# Designing a minibinder for a Halopelagius DUF7344 protein

How do you cover an oily patch of protein surface when charged groups sit right beside it? Burying aromatic and aliphatic side chains is favorable, but taking water away from an aspartate or an arginine has a cost. This largely helical site on a DUF7344 domain-containing protein from Halopelagius poses that problem.

The target sequence, which may be one domain of the protein: MSGAHRLTRATLEPLTLDQKFTLLADRRRRTLVFVLGEVADPVSIGGLGERLVAREEPESALDQSALDDVELELHHVHVPKLAAHDVLEYDAESGVVSRGPRFERVHSWLESVDER

The starting design, an 83-residue minibinder: NEMRDILIMLKEFMEALEFIIKTEKDPELKKEAQSAYMHMKSLYDRIENIDEDDKDEAKDLKAQFKILKMFFKDLLEEIKRSR

Predicted complex (target, then binder):
Amino acid sequence: MSGAHRLTRATLEPLTLDQKFTLLADRRRRTLVFVLGEVADPVSIGGLGERLVAREEPESALDQSALDDVELELHHVHVPKLAAHDVLEYDAESGVVSRGPRFERVHSWLESVDER
Amino acid sequence: NEMRDILIMLKEFMEALEFIIKTEKDPELKKEAQSAYMHMKSLYDRIENIDEDDKDEAKDLKAQFKILKMFFKDLLEEIKRSR
Repeated sequence: MSGAHRLTRATLEPLTLDQKFTLLADRRRRTLVFVLGEVADPVSIGGLGERLVAREEPESALDQSALDDVELELHHVHVPKLAAHDVLEYDAESGVVSRGPRFERVHSWLESVDER
Repeated sequence: NEMRDILIMLKEFMEALEFIIKTEKDPELKKEAQSAYMHMKSLYDRIENIDEDDKDEAKDLKAQFKILKMFFKDLLEEIKRSR
């Protein structure tokens, strides 16, 4: 009883307000969370980058320099930050990303902000 | 002007947060109020110093305001539930 209860309640604590702001103040990270909710995981960083550019700057969707810049930013900045807070899981060996245990709470929260 | 309206609202939110910080007895809620205050003050300063021609930064700062407004709303709801 108590072991199962503790696992259910204590798997992960909710992010604090400070943690949510630090993660989600960045526009690219907000878009990444939305894109990750739209696709089947796992998904490559390159695939995320293509979808980010198509969503944010559709006129740049065929611009390889823009795609390369976004992919570099995802790899070095955004994916590590989201992974450190368990919003996504990143397999560096294969280069693919999956939804992490905090993803659904963060995604739902962002949807409520944007809809308001 | 929309940015001026945001500055007015940030000032009002920060004043409310100062009251919460001084009166709230729950240390975790007080800590959250202090964090919200610091983020709102930082945003206030950035909006005051924005280059009027930087449309991309203006859009980003407005998005950050929406996020902070929602954090403030969430904090108020949590305080109401803790009574």

Every structure and every verdict on binding here is a prediction from a modeled interface, not a measurement. Each variant is made from, and compared with, the best design so far, called the baseline.

## Where helices 2 and 3 meet the target

The binder's Glu32, on helix 2, rests against target Leu17 and hydrogen bonds to its backbone. Suppose a colleague expects E32K to weaken binding: does the prediction agree? Yes, the variant fares worse. It has no reliable pose to inspect, but a positive amine may be a poor fit beside this stretch of target backbone.

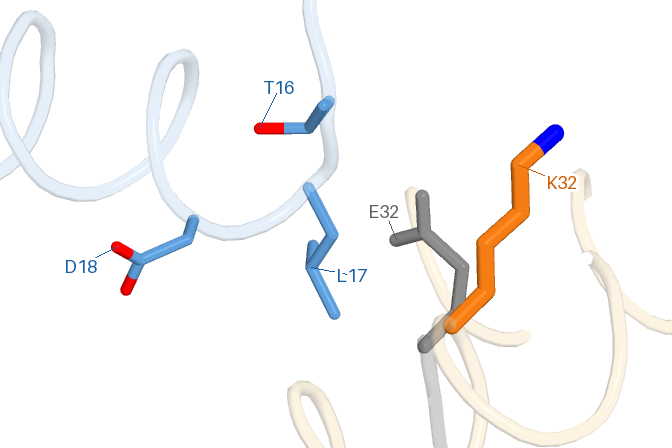
E32K beside target Thr16, Leu17 and Asp18, with the old side chain in gray, the new one in orange and target residues in blue. The close-ups each come from a single predicted structure, whose polar contacts are dashed; some don't hold up in repeat predictions, and the text doesn't count them.

On binder helix 3, Asp60 forms a salt bridge with target Arg30, Leu68 lies against target Phe21, and Leu75 grazes target Leu17. Is binding diminished in the variant carrying D60S, L68A and L75A? Yes, predicted binding is greatly diminished, and the binder's placement becomes uncertain. Giving up a charge pair and hydrophobic bulk together is a plausible cause, though the blame cannot be divided.

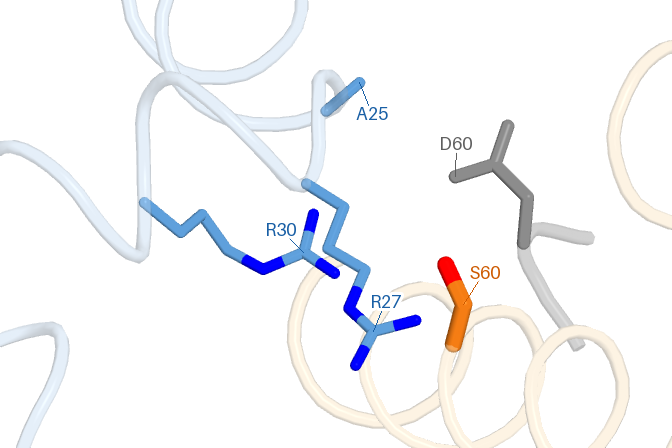
D60S with target Ala25, Arg27 and Arg30.

The next variant combines S35A, D60W and F71W. In the baseline, Ser35 hydrogen bonds to target Asp18, Asp60 pairs with target Arg30, and Phe71 nestles among target Leu17, Lys20, Phe21 and Trp109. Could these mutations boost affinity? No, they are predicted to reduce it. No dependable complex emerges; the bulky tryptophans may crowd the interface, or the lost polar partners may matter.

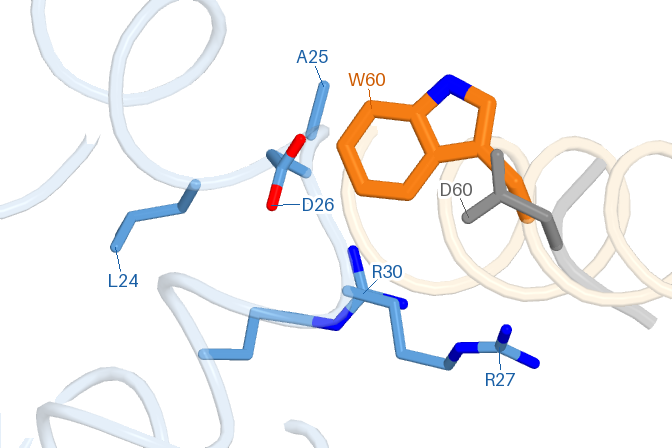
D60W, laid onto the baseline pose, near target Ala25, Asp26, Arg27 and Arg30.

Binder His39 hydrogen bonds to target Asp18 and leans on Phe21, while binder Lys73 sits near the like charge of target Arg116. Would the binder do better or worse after H39G and K73D? Far worse, according to the prediction, which leaves the new contacts unresolved. Glycine removes the histidine ring and tends to loosen helices, which may outweigh any attraction between the new aspartate and the target's arginine.

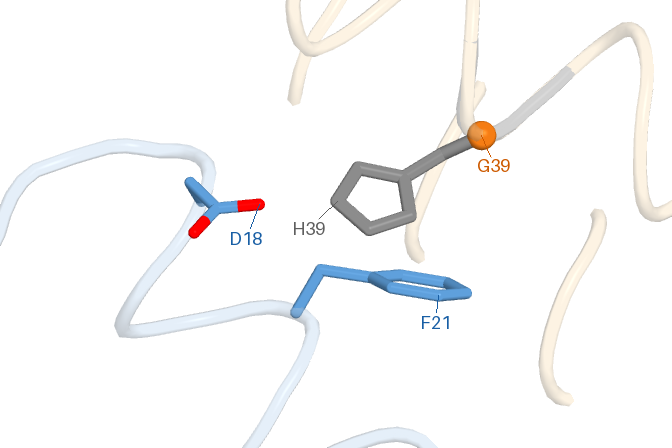
H39G, superimposed on the baseline pose, with target Asp18 and Phe21.

Binder Gln64 lies over target Phe21 and Ala25. Is a colleague justified in thinking that Q64F binds more poorly than the baseline? Yes, as far as the model can tell. Without a trustworthy pose the reason is a guess, but a rigid aromatic ring may be the wrong shape for this space, even with nonpolar neighbors.

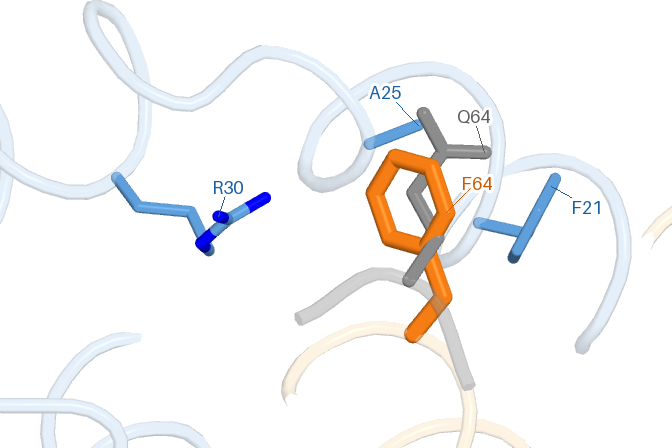
Q64F beside target Phe21, Ala25 and Arg30.

Now E32K is joined by A63S and D74N. Binder Glu32 contacts target Leu17, Ala63 brushes target Arg30, and Asp74 hydrogen bonds to target Trp109. Does this combination diminish binding? Yes, the computed loss is large, and no clear arrangement of the chains is found. Since E32K alone costs less, the other mutations probably add to the damage, perhaps because asparagine accepts the tryptophan's hydrogen bond less strongly than aspartate does.

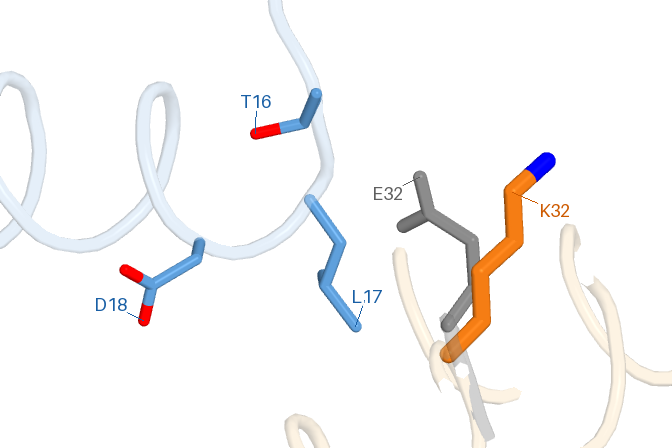
The E32K mutation of this variant, with target Thr16, Leu17 and Asp18.

## Helix 3, facing target Arg30 and Trp109

D60K reverses the charge of the binder residue paired with target Arg30. Could that strengthen the interaction? No, it likely weakens it, by the model's estimate. The new geometry is uncertain, but the simplest inference is that attraction to Arg30 has become repulsion, with target Arg27 also nearby.

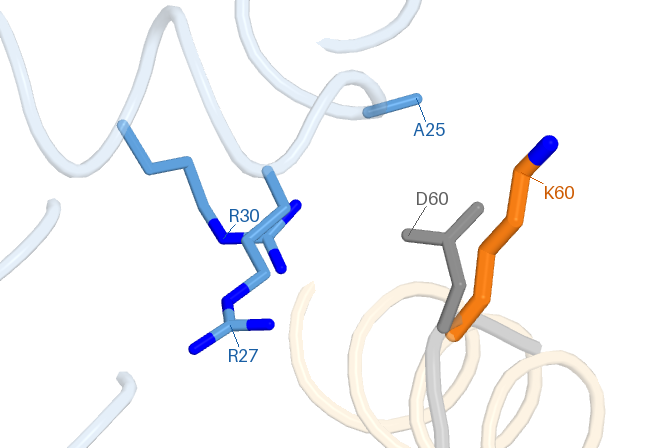
D60K near target Ala25, Arg27 and Arg30.

Binder Met70 spreads across target Trp109, Ser112, Val113 and Arg116. Would binding be better or worse after M70P? Worse, the calculation suggests, and it yields no convincing pose. Proline lacks both methionine's reach and the backbone NH that a helix uses, so lost packing and a distorted helix could each contribute.

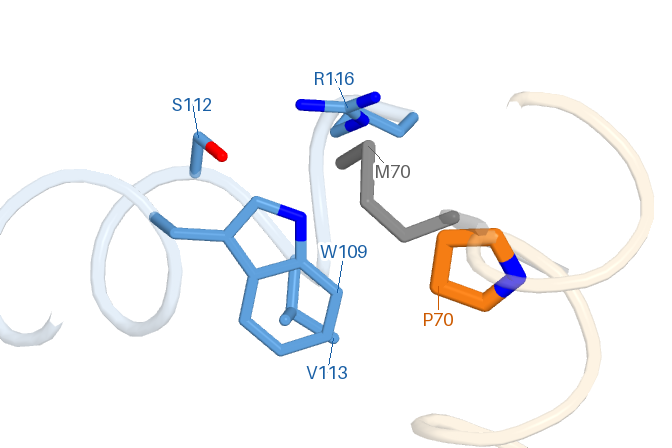
M70P with target Trp109, Ser112, Val113 and Arg116.

Consider I67T, K73G and D74I together. Binder Ile67 sits among target Phe21, Arg30 and Trp109, Lys73 is close to target Arg116, and Asp74 bonds to target Trp109. Would you side with a colleague who expects poorer binding? The prediction does, by a wide margin. The binder cannot be placed with confidence, and a smaller, more polar residue at 67, a glycine in the helix and a lost hydrogen bond are all possible causes.

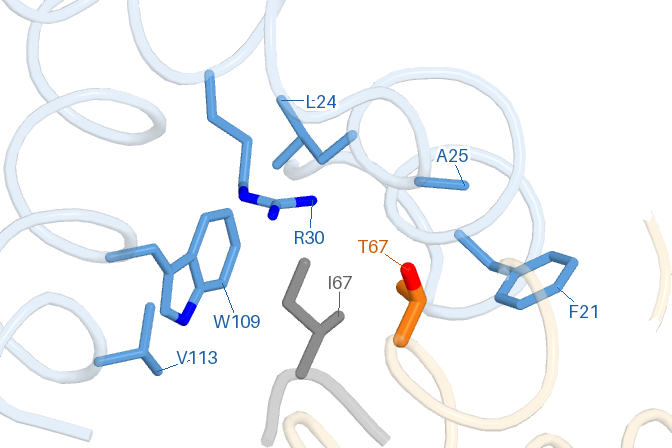
I67T among target residues including Phe21, Arg30 and Trp109.

Another variant pairs D60P with I67T, changing the binder's salt bridge to target Arg30 and its contact with target Phe21, Arg30 and Trp109. Is binding reduced? Yes, it is predicted to fall sharply, with no settled pose. Proline removes the charge and may disturb helix 3, while threonine probably covers the target's aromatic rings less well. Neither effect is isolated here.

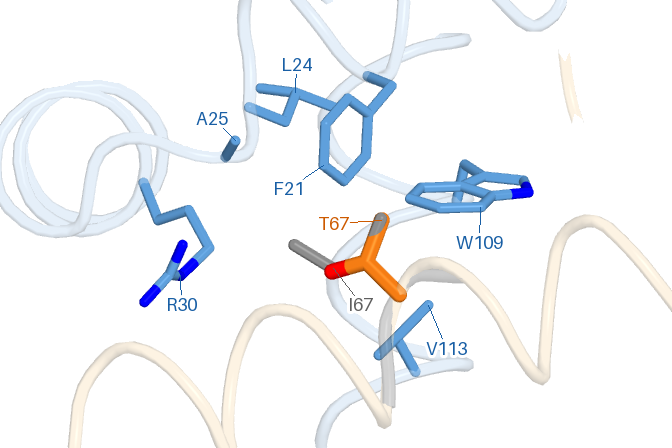
I67T, overlaid on the baseline pose, with target Phe21, Leu24, Arg30 and Trp109.

## Around target Leu17, Asp18 and Phe21

E32F puts an aromatic ring where the binder's glutamate touches target Leu17 and bonds to its backbone. Could this raise affinity? No, predicted binding stays about level, and the mutation is not kept.

Phe32 lies against target Leu17 and Phe21. Binder Ser35 and His39 lose their hydrogen bonds to target Asp18, and Asp60 trades target Arg30 for Arg27. Meanwhile binder Gln64 gains a hydrogen bond to Arg30, and Ile67 reaches target Val113. The gains seem to offset the losses, so position 32 need not be acidic, even though lysine does poorly there.

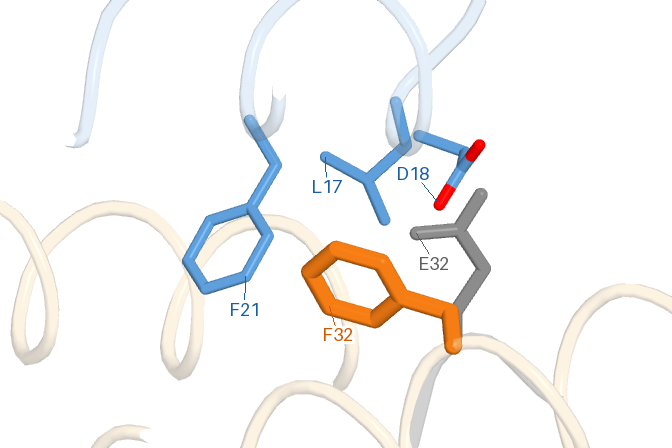
E32F, with the old binder laid onto the new pose, beside target Leu17, Asp18 and Phe21.

L68A, now on its own, shortens the binder leucine that meets target Phe21. Does the binder come out better or worse? Worse, in the model. The contacts cannot be read reliably, but alanine probably leaves part of the ring uncovered. This suggests that L68A also contributes to the loss when combined with D60S and L75A.

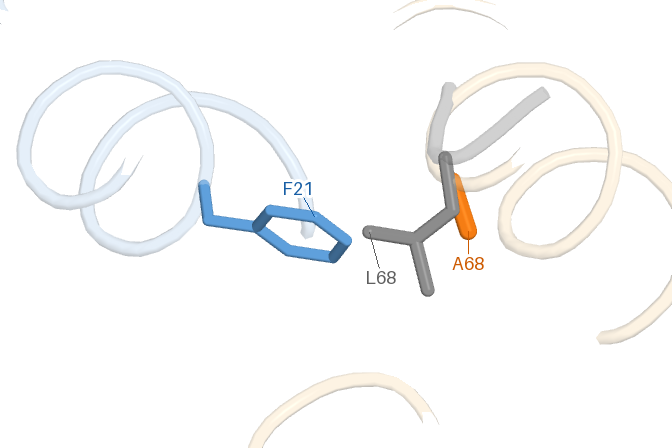
L68A next to target Phe21.

Binder Ser35 hydrogen bonds to target Asp18, and Lys66 only skims target Val113. A colleague suspects that S35A with K66R binds more poorly than the baseline: is that so? No, it is predicted to bind far more strongly, and it becomes the new baseline.

Ala35 now rests on Asp18, while Arg66 still makes only glancing contact with Val113. Binder Glu32 also gains contact with target Thr16, and Ile67 with Val113. Alanine favors helices, and an exposed hydrogen bond can be worth little in competition with water, so the binder may be steadier and better seated. Still, neither mutation is tested alone, and S35A also appears in the weaker variant with D60W and F71W, so the credit belongs to the pair.

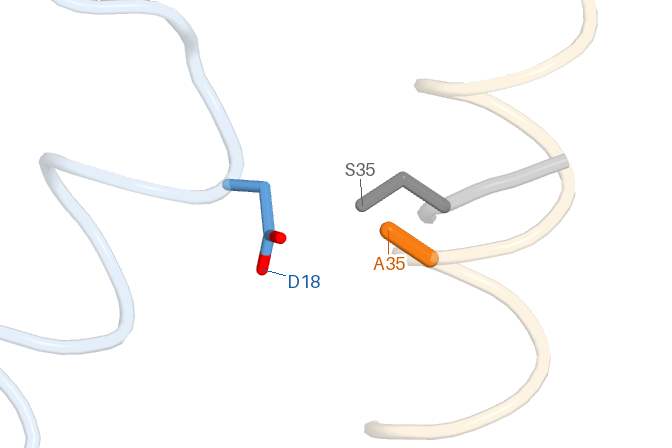
S35A beside target Asp18.

In this baseline, His39 contacts target Asp18 and Phe21, Asp74 touches target Leu17 and bonds to Trp109, and Glu78 just reaches Leu17. Is binding diminished by H39L, D74I and E78Y? Yes, the predicted drop is steep, and no firm pose remains. Leucine and isoleucine cannot make the side-chain hydrogen bonds of the residues they replace, and the added hydrophobic surface apparently does not compensate.

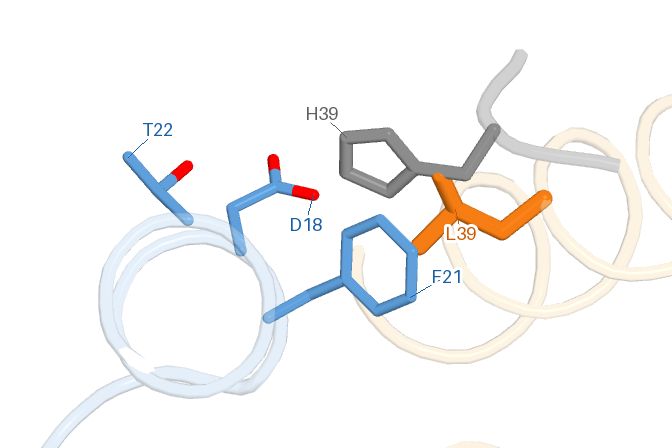
H39L with target Asp18, Phe21 and Thr22.

## Helix 3 and positions away from the contact face

Binder Lys73, near target Arg116 in the starting design, has no persistent target contact in the current baseline. Could K73Q boost affinity? Yes, the prediction improves, and the mutation is carried forward. Gln73 has no lasting contact in this comparison either, so direct contacts do not explain the gain. Removing a positive charge in the neighborhood of Arg116 may help.

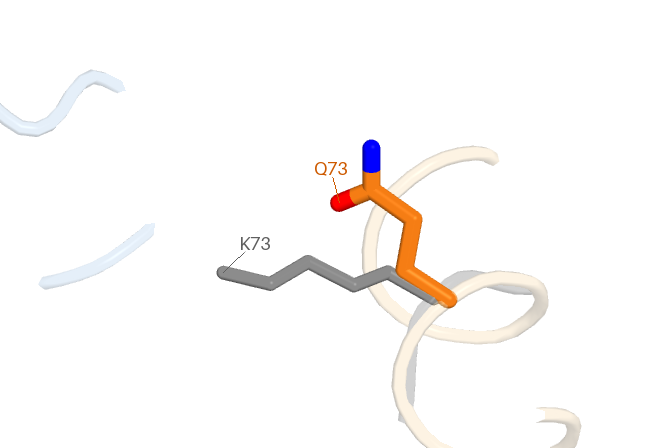
K73Q, with no target residue close enough to be drawn.

Binder Glu12, on helix 1, makes no regular contact with the target. Gln64 now only brushes target Phe21, Ala25 and Arg30, while Ile67 presses on target Phe21, Arg30, Trp109 and Val113. Would binding be better or worse after E12K, Q64L and I67L? Better, as computed, and all three enter the baseline.

Leu64 settles onto target Phe21 and Ala25. Leu67 keeps target Phe21, Trp109 and Val113 and exchanges Arg30 for Leu24, while Lys12 remains without a steady partner. The leucines plausibly fit the nonpolar patch more closely, with Leu64 suiting a space that phenylalanine does not, although the three effects cannot be separated.

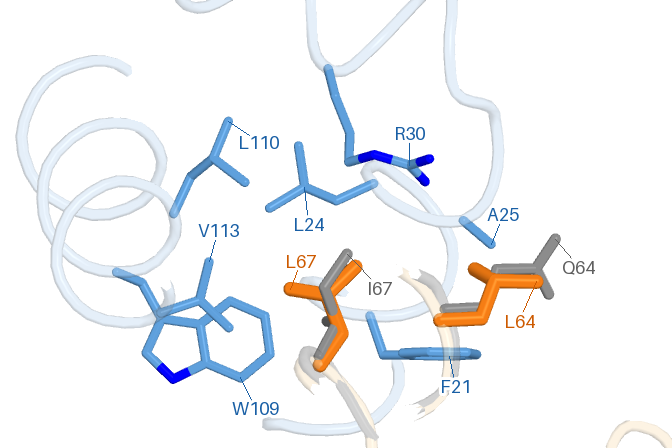
I67L and Q64L with target residues including Phe21, Leu24, Ala25, Trp109 and Val113.

Ile50 lies in a binder loop and has no consistent contact with the target. If a colleague expects I50V to weaken binding, should you agree? No, predicted binding is comparable, and the baseline keeps isoleucine. Valine finds no steady partner either, so trimming one carbon here probably matters little to the interface.

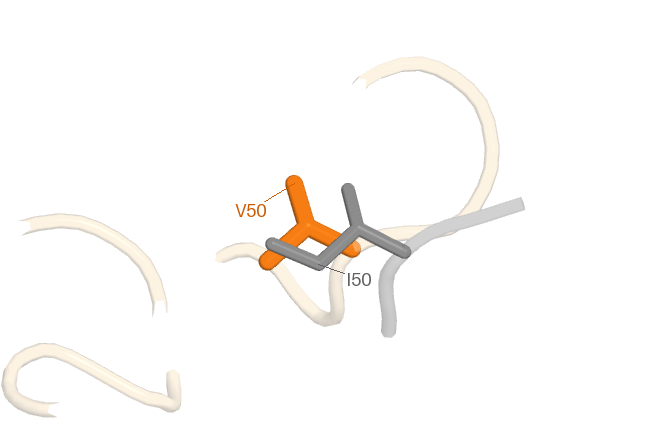
I50V, with no target residue near enough to appear.

## The interface as a whole

The best design carries E12K, S35A, Q64L, K66R, I67L and K73Q. It is predicted to bind far better than the starting design, and its interface is modeled with confidence. In this model, target Arg116 forms a hydrogen bond with binder Gln73, a contact not evident when K73Q is first made, and a salt bridge with binder Asp74.

Its sequence: NEMRDILIMLKKFMEALEFIIKTEKDPELKKEAQAAYMHMKSLYDRIENIDEDDKDEAKDLKALFRLLKMFFQDLLEEIKRSR

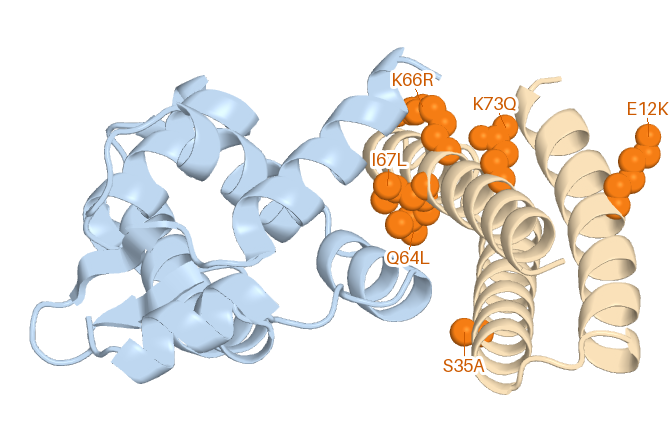
The whole final complex, with the target in pale blue, the binder in pale orange and side chains that differ from the start as orange spheres.

What does this target want from a binder? The predictions favor a hydrophobic face on helix 3. Binder Leu64, Leu67, Leu68 and Phe71 gather around target Phe21, while Leu67 and Met70 cover target Trp109 and Val113.

Around that center, they favor matched polar partners: binder Asp60 for target Arg30, His39 for target Asp18, Asp74 for target Trp109 and Arg116, and neutral glutamine over lysine at 73. Near target Leu17, binder position 32 accepts glutamate or phenylalanine. A small alanine at 35 is favored in combination with arginine at 66.

Single mutations argue against lysine at binder positions 32 and 60, phenylalanine at 64, alanine at 68 and proline at 70. With less certainty, combined mutations argue against threonine at 67, tryptophans at 60 and 71, and giving up the hydrogen bonds of His39 and Asp74.